# Mutating a nanobody against a bacterial cytoplasmic protein

Target, a bacterial cytoplasmic protein or one domain of it: MEDIRQERKEIIKRINYVTGQLQGIRKMIEENRNCLEVVQQLKASKSGVENIIAIMAHSEICQSHLSEEELKKVIKIISSS

Starting nanobody, numbered sequentially along the chain: QVQLQESGGGLVQAGGSLRLSCAASGTIGSILLEGWYRQAPGKEREFVAAILNGRSKAYADSVKGRFTISRDNAKNTVYLQMNSLKPEDTAVYYCAVVTLDPGTGRTDDYWGQGTQVTVSS

Here is the predicted structure of the unmutated complex.
């Protein structure tokens, strides 16, 4: 239980980081910042979410309640590039 | 960096058995996923079996009850025991590993070269 609670806090912290990153990108768009600069930052946010998916799939949160059919779907998500 | 070495493929008659091995070596960090995929000529690569986090096992419906995935932690080796083989199991079988960097959450995919399994009628 303590491990799951700590894992949840860590995942939420990473989500908060990406949320802040996206808010910054919104401001860049409002300020008419260079298109390439905005797109590069959006790709960084996408990578951050993909990293959260992998950490979530690794966690005890995810493993403790998956049916075999759900497990196959998680495996498909993390094994496709 | 991870290197995968596959072995155990070959020619076998229908109803027979084979055991595939995939030995992992190199700098092996945290393993998120390890498994087997196969590709028959003219078909897309398909999922066969996998172990998530060294614990949770899943199988394609077409092999369930006939194939068993397992691992030997001491040897960093994953096995696929294939029983009651059918001609439709004929394919190149690939070992795959997905590693996770727990600090960043980045994953890396590693694939073996493939081993041919041919099941004759």
């Amino acid at each position: 239980m303590e491990d799951i609670r700590q894992e949840r806090k860590e995942i939420i912290k990473r989500i908060n980081y990406v949320t802040g990153q996206l808010q910054g990108i919104r401001k860049m768009i409002e300020e008419n910042r260079n298109c390439l600069e905005v797109v590069q930052q959006l790709k960084a946010s996408k990578s951050g979410v993909e990293n959260i998916i992998a950490i979530m799939a690794h966690s005890e949160i995810c493993q403790s309640h998956l049916s075999e059919e759900e497990l196959k779907k998680v495996i498909k998500i993390i094994s496709s590039s | 960096q991870v290197q995968l070495q596959e072995s155990g493929g070959g020619l076998v008659q229908a109803g027979g058995s084979l055991r595939l091995s995939c030995a992992a070596s190199g700098t092996i960090g945290s393993i998120l996923l390890e498994g087997w995929y196969r590709q028959a000529p003219g078909k897309e690569r398909e999922f066969v079996a996998a172990i998530l986090n060294g614990r949770s096992k899943a199988y394609a419906d077409s092999v369930k009850g006939r194939f068993t995935i397992s691992r030997d932690n001491a040897k960093n080796t994953v096995y696929l025991q294939m029983n009651s083989l059918k001609p439709e199991d004929t394919a190149v079988y690939y070992c795959a590993v997905v590693t996770l960097d727990p600090g960043t959450g980045r994953t890396d995919d590693y694939w073996g070269q493939g081993t041919q399994v041919t099941v004759s009628s």

All structures and binding changes here were predicted by computer, and none was measured.

## S56T+A58Y

The first variant changed binder Ser56 and Ala58, two CDR2 residues that rested against target Leu71. With S56T+A58Y introduced, predicted binding fell far below that of the starting baseline.

The model could no longer place the nanobody reliably. Tyrosine may have been too large for the space beside Leu71, although threonine's extra branch could also have interfered.

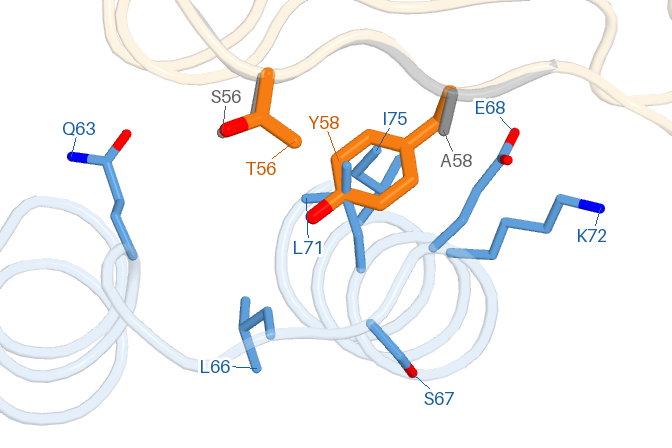
S56T+A58Y laid onto the earlier pose near target Leu71, Lys72 and Ile75, with old side chains gray, new ones orange and target residues blue. Here and below, any dashes link polar atoms that lie close in one sampled model; the description keeps to bonds found in a majority of the models.

## N53F+G105D

Binder Asn53 in CDR2 hydrogen-bonded to target His58, Gln63 and the backbone of Ala57. Gly105 in CDR3 only grazed target Asn51, Ala54 and Ile55. The prediction for N53F+G105D: binding sharply down against the baseline.

No trustworthy complex emerged. Phenylalanine cannot replace an amide's hydrogen bonds, and aspartate brought charge near a partly nonpolar surface, so either could have been responsible.

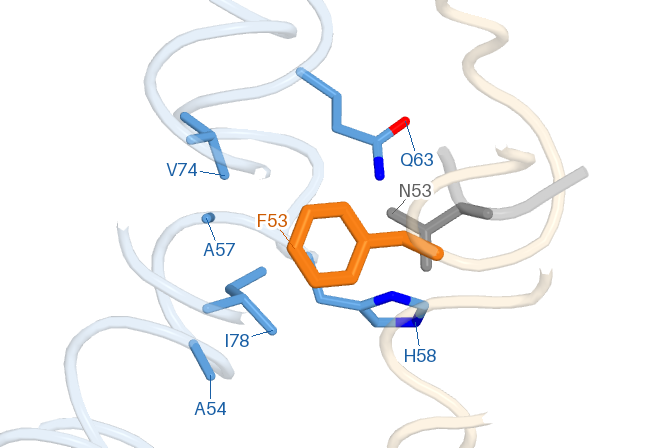
N53F with target Ala57, His58 and Gln63.

## A50Y

Binder Ala50 in CDR2 sat against target Ile75. According to the prediction, the A50Y variant bound far worse than the baseline.

Its docking was uncertain. Where a lone methyl group already reaches the target, there is probably little room for an aromatic ring.

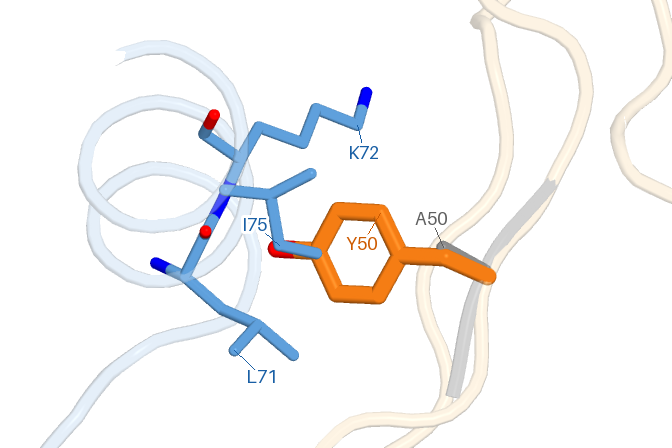
A50Y laid onto the earlier pose beside target Leu71, Lys72 and Ile75.

## L100I

Binder Leu100 in CDR3 lay against target Ala54 and His58. What L100I did, basically, was boost predicted binding, and this variant became the baseline.

Isoleucine kept those contacts and also reached target Ile55. It matches leucine in size but branches closer to the backbone, which apparently suited this stretch of helix better.

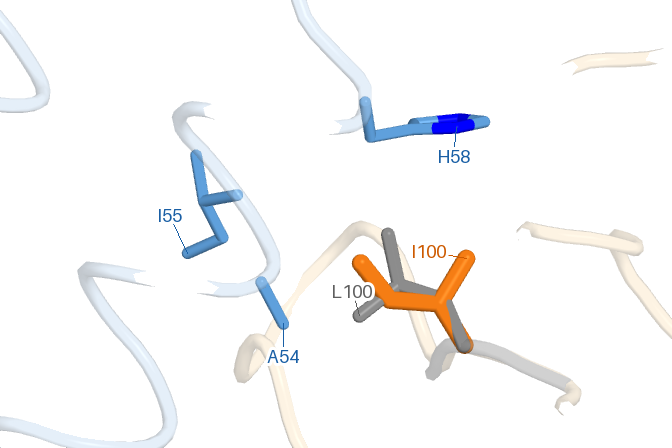
L100I with target Ala54, Ile55 and His58.

## L32F+N53L

Binder Leu32 in CDR1 nestled among target Ala54, Ala57, His58 and Ile78, while Asn53 hydrogen-bonded to Ala57 and His58 and touched Gln63. Introducing L32F+N53L was predicted to weaken binding greatly.

The model found no convincing arrangement. Leucine is close to asparagine in shape but lacks its polar groups, so lost hydrogen bonds were again a suspect. Extra bulk at position 32 could not be ruled out from this pair.

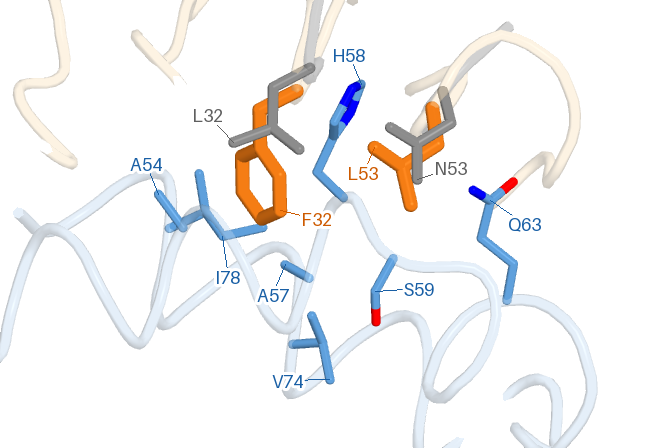
L32F+N53L laid onto the earlier pose near target Ala54, Ala57, His58, Gln63 and Ile78.

## R55N

In the baseline, binder Arg55 in CDR2 formed a salt bridge with target Glu60 and a hydrogen bond with Gln63. R55N on the binder: predicted binding down.

Asparagine merely brushed Gln63. Being short and neutral, it probably lacked both the reach and the charge to engage Glu60.

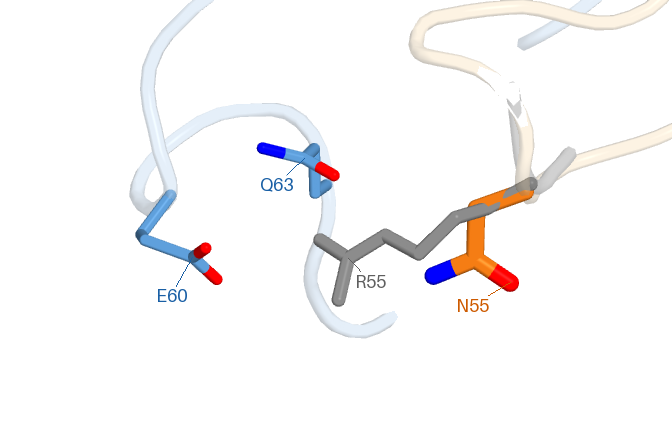
R55N with target Glu60 and Gln63.

## L33R

Binder Leu33 in CDR1 made a hydrophobic contact with target Ile75. The model had the L33R variant binding much worse than the baseline.

It gave no dependable binding geometry. A likely reason was the cost of putting a long, charged side chain against a nonpolar patch.

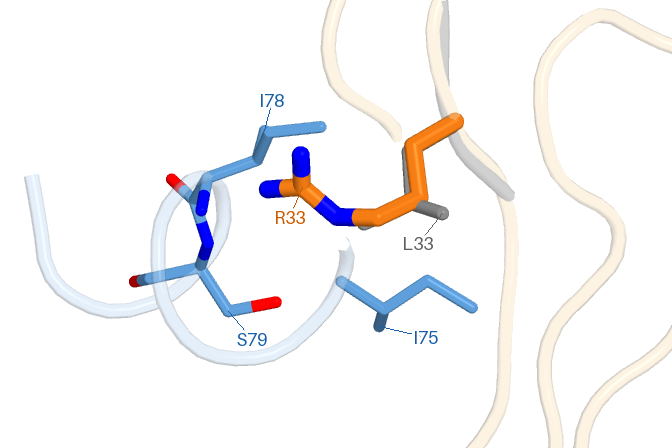
L33R laid onto the earlier pose beside target Ile75, Ile78 and Ser79.

## L32F+D109H

Here the change at binder Leu32, which met target Ala54, Ala57, His58 and Ile78, was paired with one at CDR3 Asp109, which hardly reached target Ser81. What L32F+D109H did was leave predicted binding about where it was, so the baseline stayed.

Phe32 kept leucine's partners, and His109 settled against target Ser79 and Ser81. Binder Leu33 and Val98 gained contact with Ile78, but Ile100 lost Ile55 and the Tyr59 backbone lost its hydrogen bond to target Lys72. These shifts may have cancelled out. Since Phe32 was tolerated here, N53L looked the likelier culprit in the earlier pair.

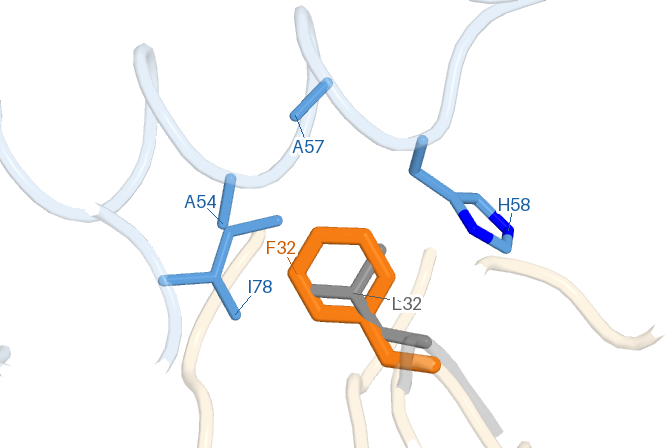
L32F with target Ala54, Ala57, His58 and Ile78.

## L33H+R55H

This variant put histidine in place of binder Leu33, which touched target Ile75, and Arg55, which bonded to target Glu60 and Gln63. With L33H+R55H introduced, modelled binding weakened.

His33 contacted Ile78 and Ser79 instead of Ile75, which binder Leu52 picked up. His55 kept the hydrogen bond to Gln63 but not the salt bridge, and binder Tyr59 lost its backbone bond to target Lys72. Losing the Glu60 pairing was a plausible cause, as with R55N, though His33 may have contributed.

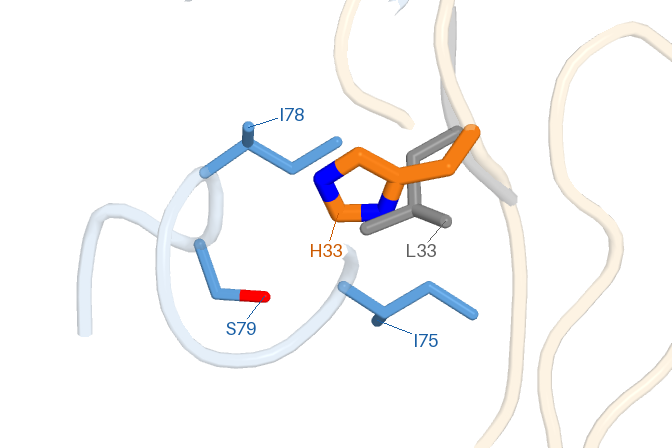
L33H with target Ile75, Ile78 and Ser79.

## S56L+D109H

Binder Ser56 touched target Leu71, and Asp109 lay just within reach of target Ser81. S56L+D109H on the binder: predicted binding up. Both mutations joined L100I in the new baseline.

Leu56 spanned target Gln63 and Leu71, offering more nonpolar surface than serine could. His109 again met Ser79 and Ser81, and binder Leu33 and Val98 again gained Ile78. That repeat suggested His109 helped seat the nanobody near the end of the target chain. Neither mutation was tested alone, so the credit belonged to the pair.

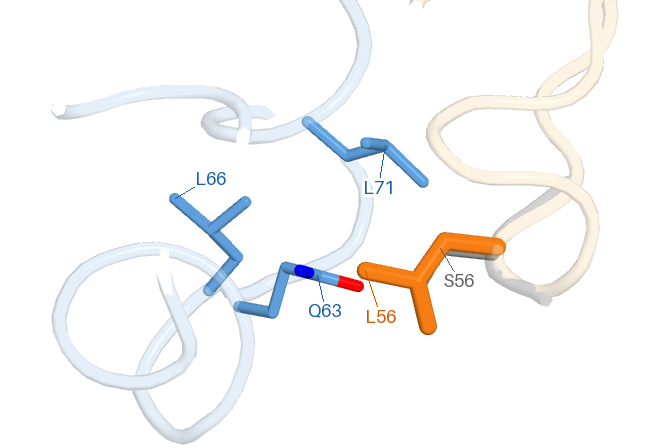
S56L with target Gln63, Leu66 and Leu71.

## L33Y+I100M

Binder Leu33 now lay against target Ile75 and Ile78, and Ile100 against target Ala54, Ile55 and His58. According to the prediction, the L33Y+I100M variant bound far worse than the baseline.

Both new residues kept the old partners, and Tyr33 added target Ser79. However, binder Phe47 came away from Ile75 and Val98 from Ile78. The bulky tyrosine may have propped the surfaces apart, or flexible methionine may have fitted less snugly.

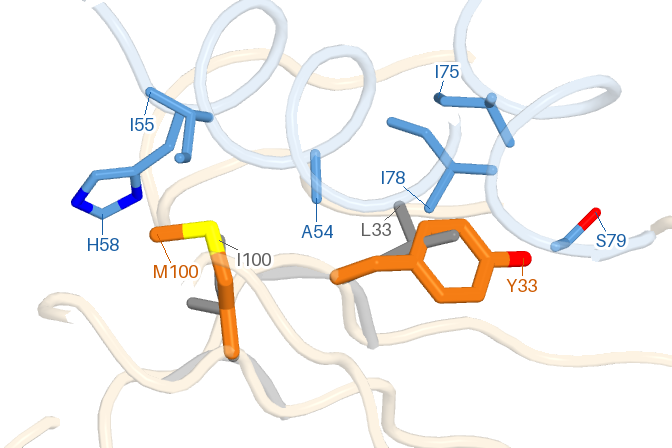
L33Y+I100M with target Ala54, Ile55, His58, Ile75, Ile78 and Ser79.

## V98I+R106T

In the binder's CDR3, Val98 leaned on target Ile78 and Arg106 skimmed target Asn51. V98I+R106T basically left predicted binding unchanged and was not carried forward.

Ile98 only grazed Ile78 and Ser79, while Thr106 stayed marginal. Binder Leu32 lost target Ala54, Phe47 lost Ile75 and His109 lost Ser81. The contacts did not explain why these losses cost so little.

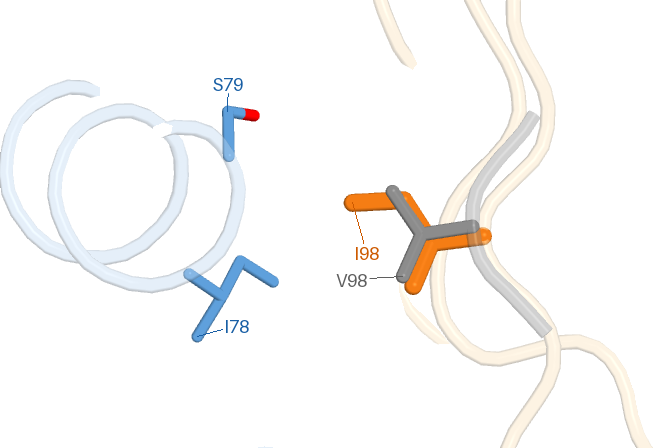
V98I with target Ile78 and Ser79.

## L56I+H109N

Binder Leu56 bridged target Gln63 and Leu71, and His109 rested on target Ser79 and Ser81. Once L56I+H109N went in, computed binding dropped steeply.

Ile56 kept Leu71 but traded Gln63 for target Lys72 and Ile75. Asn109 made no lasting contact. Branching next to the backbone may suit position 56 poorly, which would also fit the threonine variant, but both came with a second mutation. Losing the histidine ring could have mattered as much.

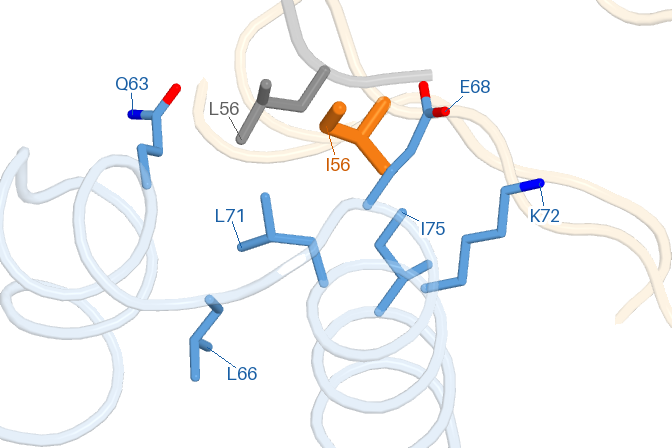
L56I with target Gln63, Leu71, Lys72 and Ile75.

## I100E

Binder Ile100 covered target Ala54, Ile55 and His58. The forecast for I100E: binding far down against the baseline.

The nanobody's placement became unreliable. Burying a carboxylate against this largely nonpolar patch would strip away its water with little in return, which probably explained the drop.

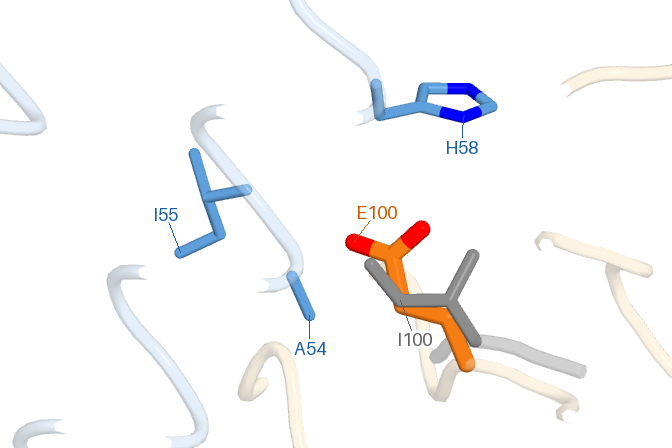
I100E with target Ala54, Ile55 and His58.

## G105Y

Binder Gly105 made only glancing contact with target Asn51, Ala54 and Ile55. By the model's estimate, the G105Y variant bound worse than the baseline.

Tyrosine lay against target Arg14 and Ile55, but the backbones of binder Gly103 and Thr104 lost their hydrogen bonds to Arg14. The new side chain seemed to disturb the loop's fit, costing more than its own contacts repaid.

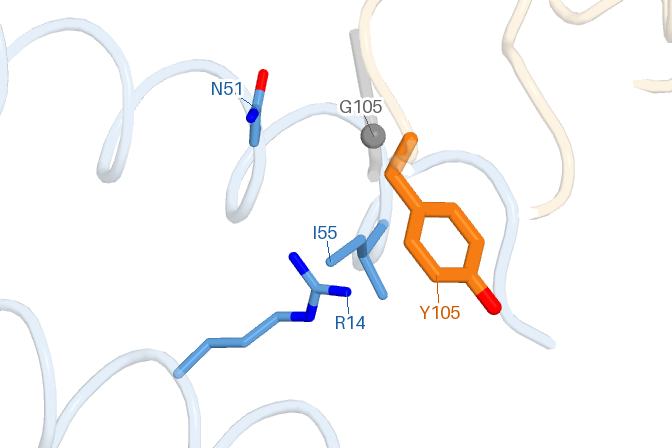
G105Y with target Arg14, Asn51 and Ile55.

## V98M+G105Q

This variant replaced binder Val98, next to target Ile78, and Gly105, at the fringe of target Asn51, Ala54 and Ile55. What V98M+G105Q did was cut predicted binding severely.

Met98 retained Ile78, and Gln105 met target Arg14 and Ile55. The backbone bonds from binder Gly103 and Thr104 to Arg14 vanished again, as did the one from Thr104 to Asn51. This echoed the tyrosine result and suggested the loop needed glycine's small size or flexibility, although Met98 may have added to the loss.

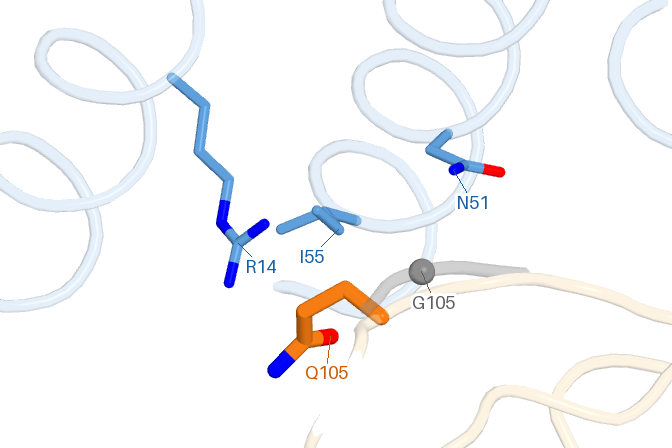
G105Q with target Arg14, Asn51 and Ile55.

## G103Q+G105Y

Binder Gly103 hydrogen-bonded to target Arg14 through its backbone, and Gly105 lightly touched target Asn51, Ala54 and Ile55. With G103Q+G105Y introduced, binding was predicted to be far weaker than the baseline's.

Tyr105 again contacted Arg14 and Ile55, while Gln103 scarcely reached Arg14. The drop exceeded that of G105Y alone, so G103Q appeared to add a penalty in this setting. The contacts did not show why, but removing another glycine may have strained the loop.

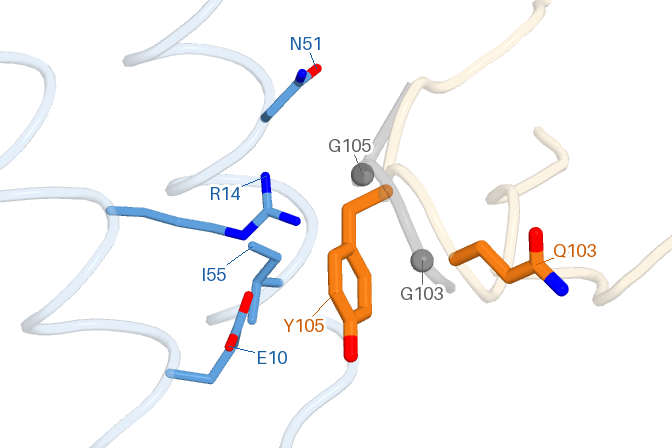
G103Q+G105Y with target Glu10, Arg14, Asn51 and Ile55.

## The final design and what the target wants

The best design carried S56L+L100I+D109H. It had a confidently modelled interface and was predicted to bind far better than the starting nanobody.

Final sequence: QVQLQESGGGLVQAGGSLRLSCAASGTIGSILLEGWYRQAPGKEREFVAAILNGRLKAYADSVKGRFTISRDNAKNTVYLQMNSLKPEDTAVYYCAVVTIDPGTGRTDHYWGQGTQVTVSS

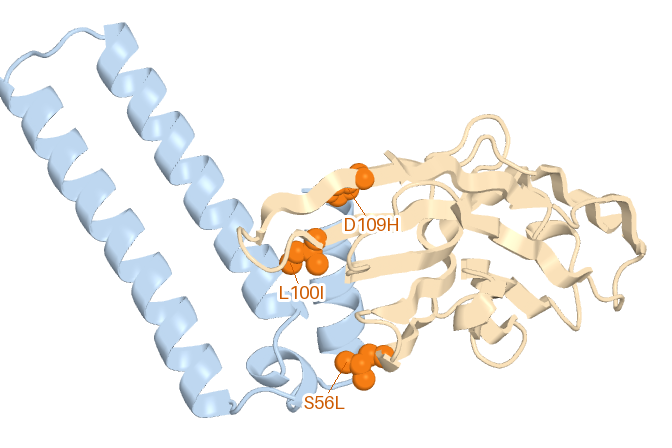
The final complex, with the target pale blue, the binder pale orange and the side chains that differ from the start as orange spheres.

The predictions favored closely fitted hydrophobic side chains against the target's helices. Binder Leu33, Phe47, Ala50 and Val98 covered target Ile75 and Ile78, while Leu52, Leu56 and Ala58 gathered around target Leu71. On target Ala54, Ile55 and His58, isoleucine was the preferred residue at binder position 100. Nearby, position 32 held leucine and appeared to tolerate phenylalanine. Leu56 and His109 were favored as a pair, with the histidine lying against target Ser79 and Ser81.

Polar contacts complemented this packing. The predictions favored keeping binder Asn53 for hydrogen bonds to target Ala57, His58 and Gln63, and a long, positive Arg55 for target Glu60. They also favored glycines at binder positions 103 and 105, in the loop whose backbone bonded to target Arg14 and Asn51. In the framework, Tyr37 hydrogen-bonded to target Ser79, and Asp61 and Lys64 paired with target Lys72 and Glu68, though these positions were never varied.

The predictions argued against charge at binder positions 33 and 100, a large ring at 50 and, less certainly, rings at 33 and 58. Above all, they discouraged gaining side-chain contacts at the expense of existing hydrogen bonds or neighboring packing.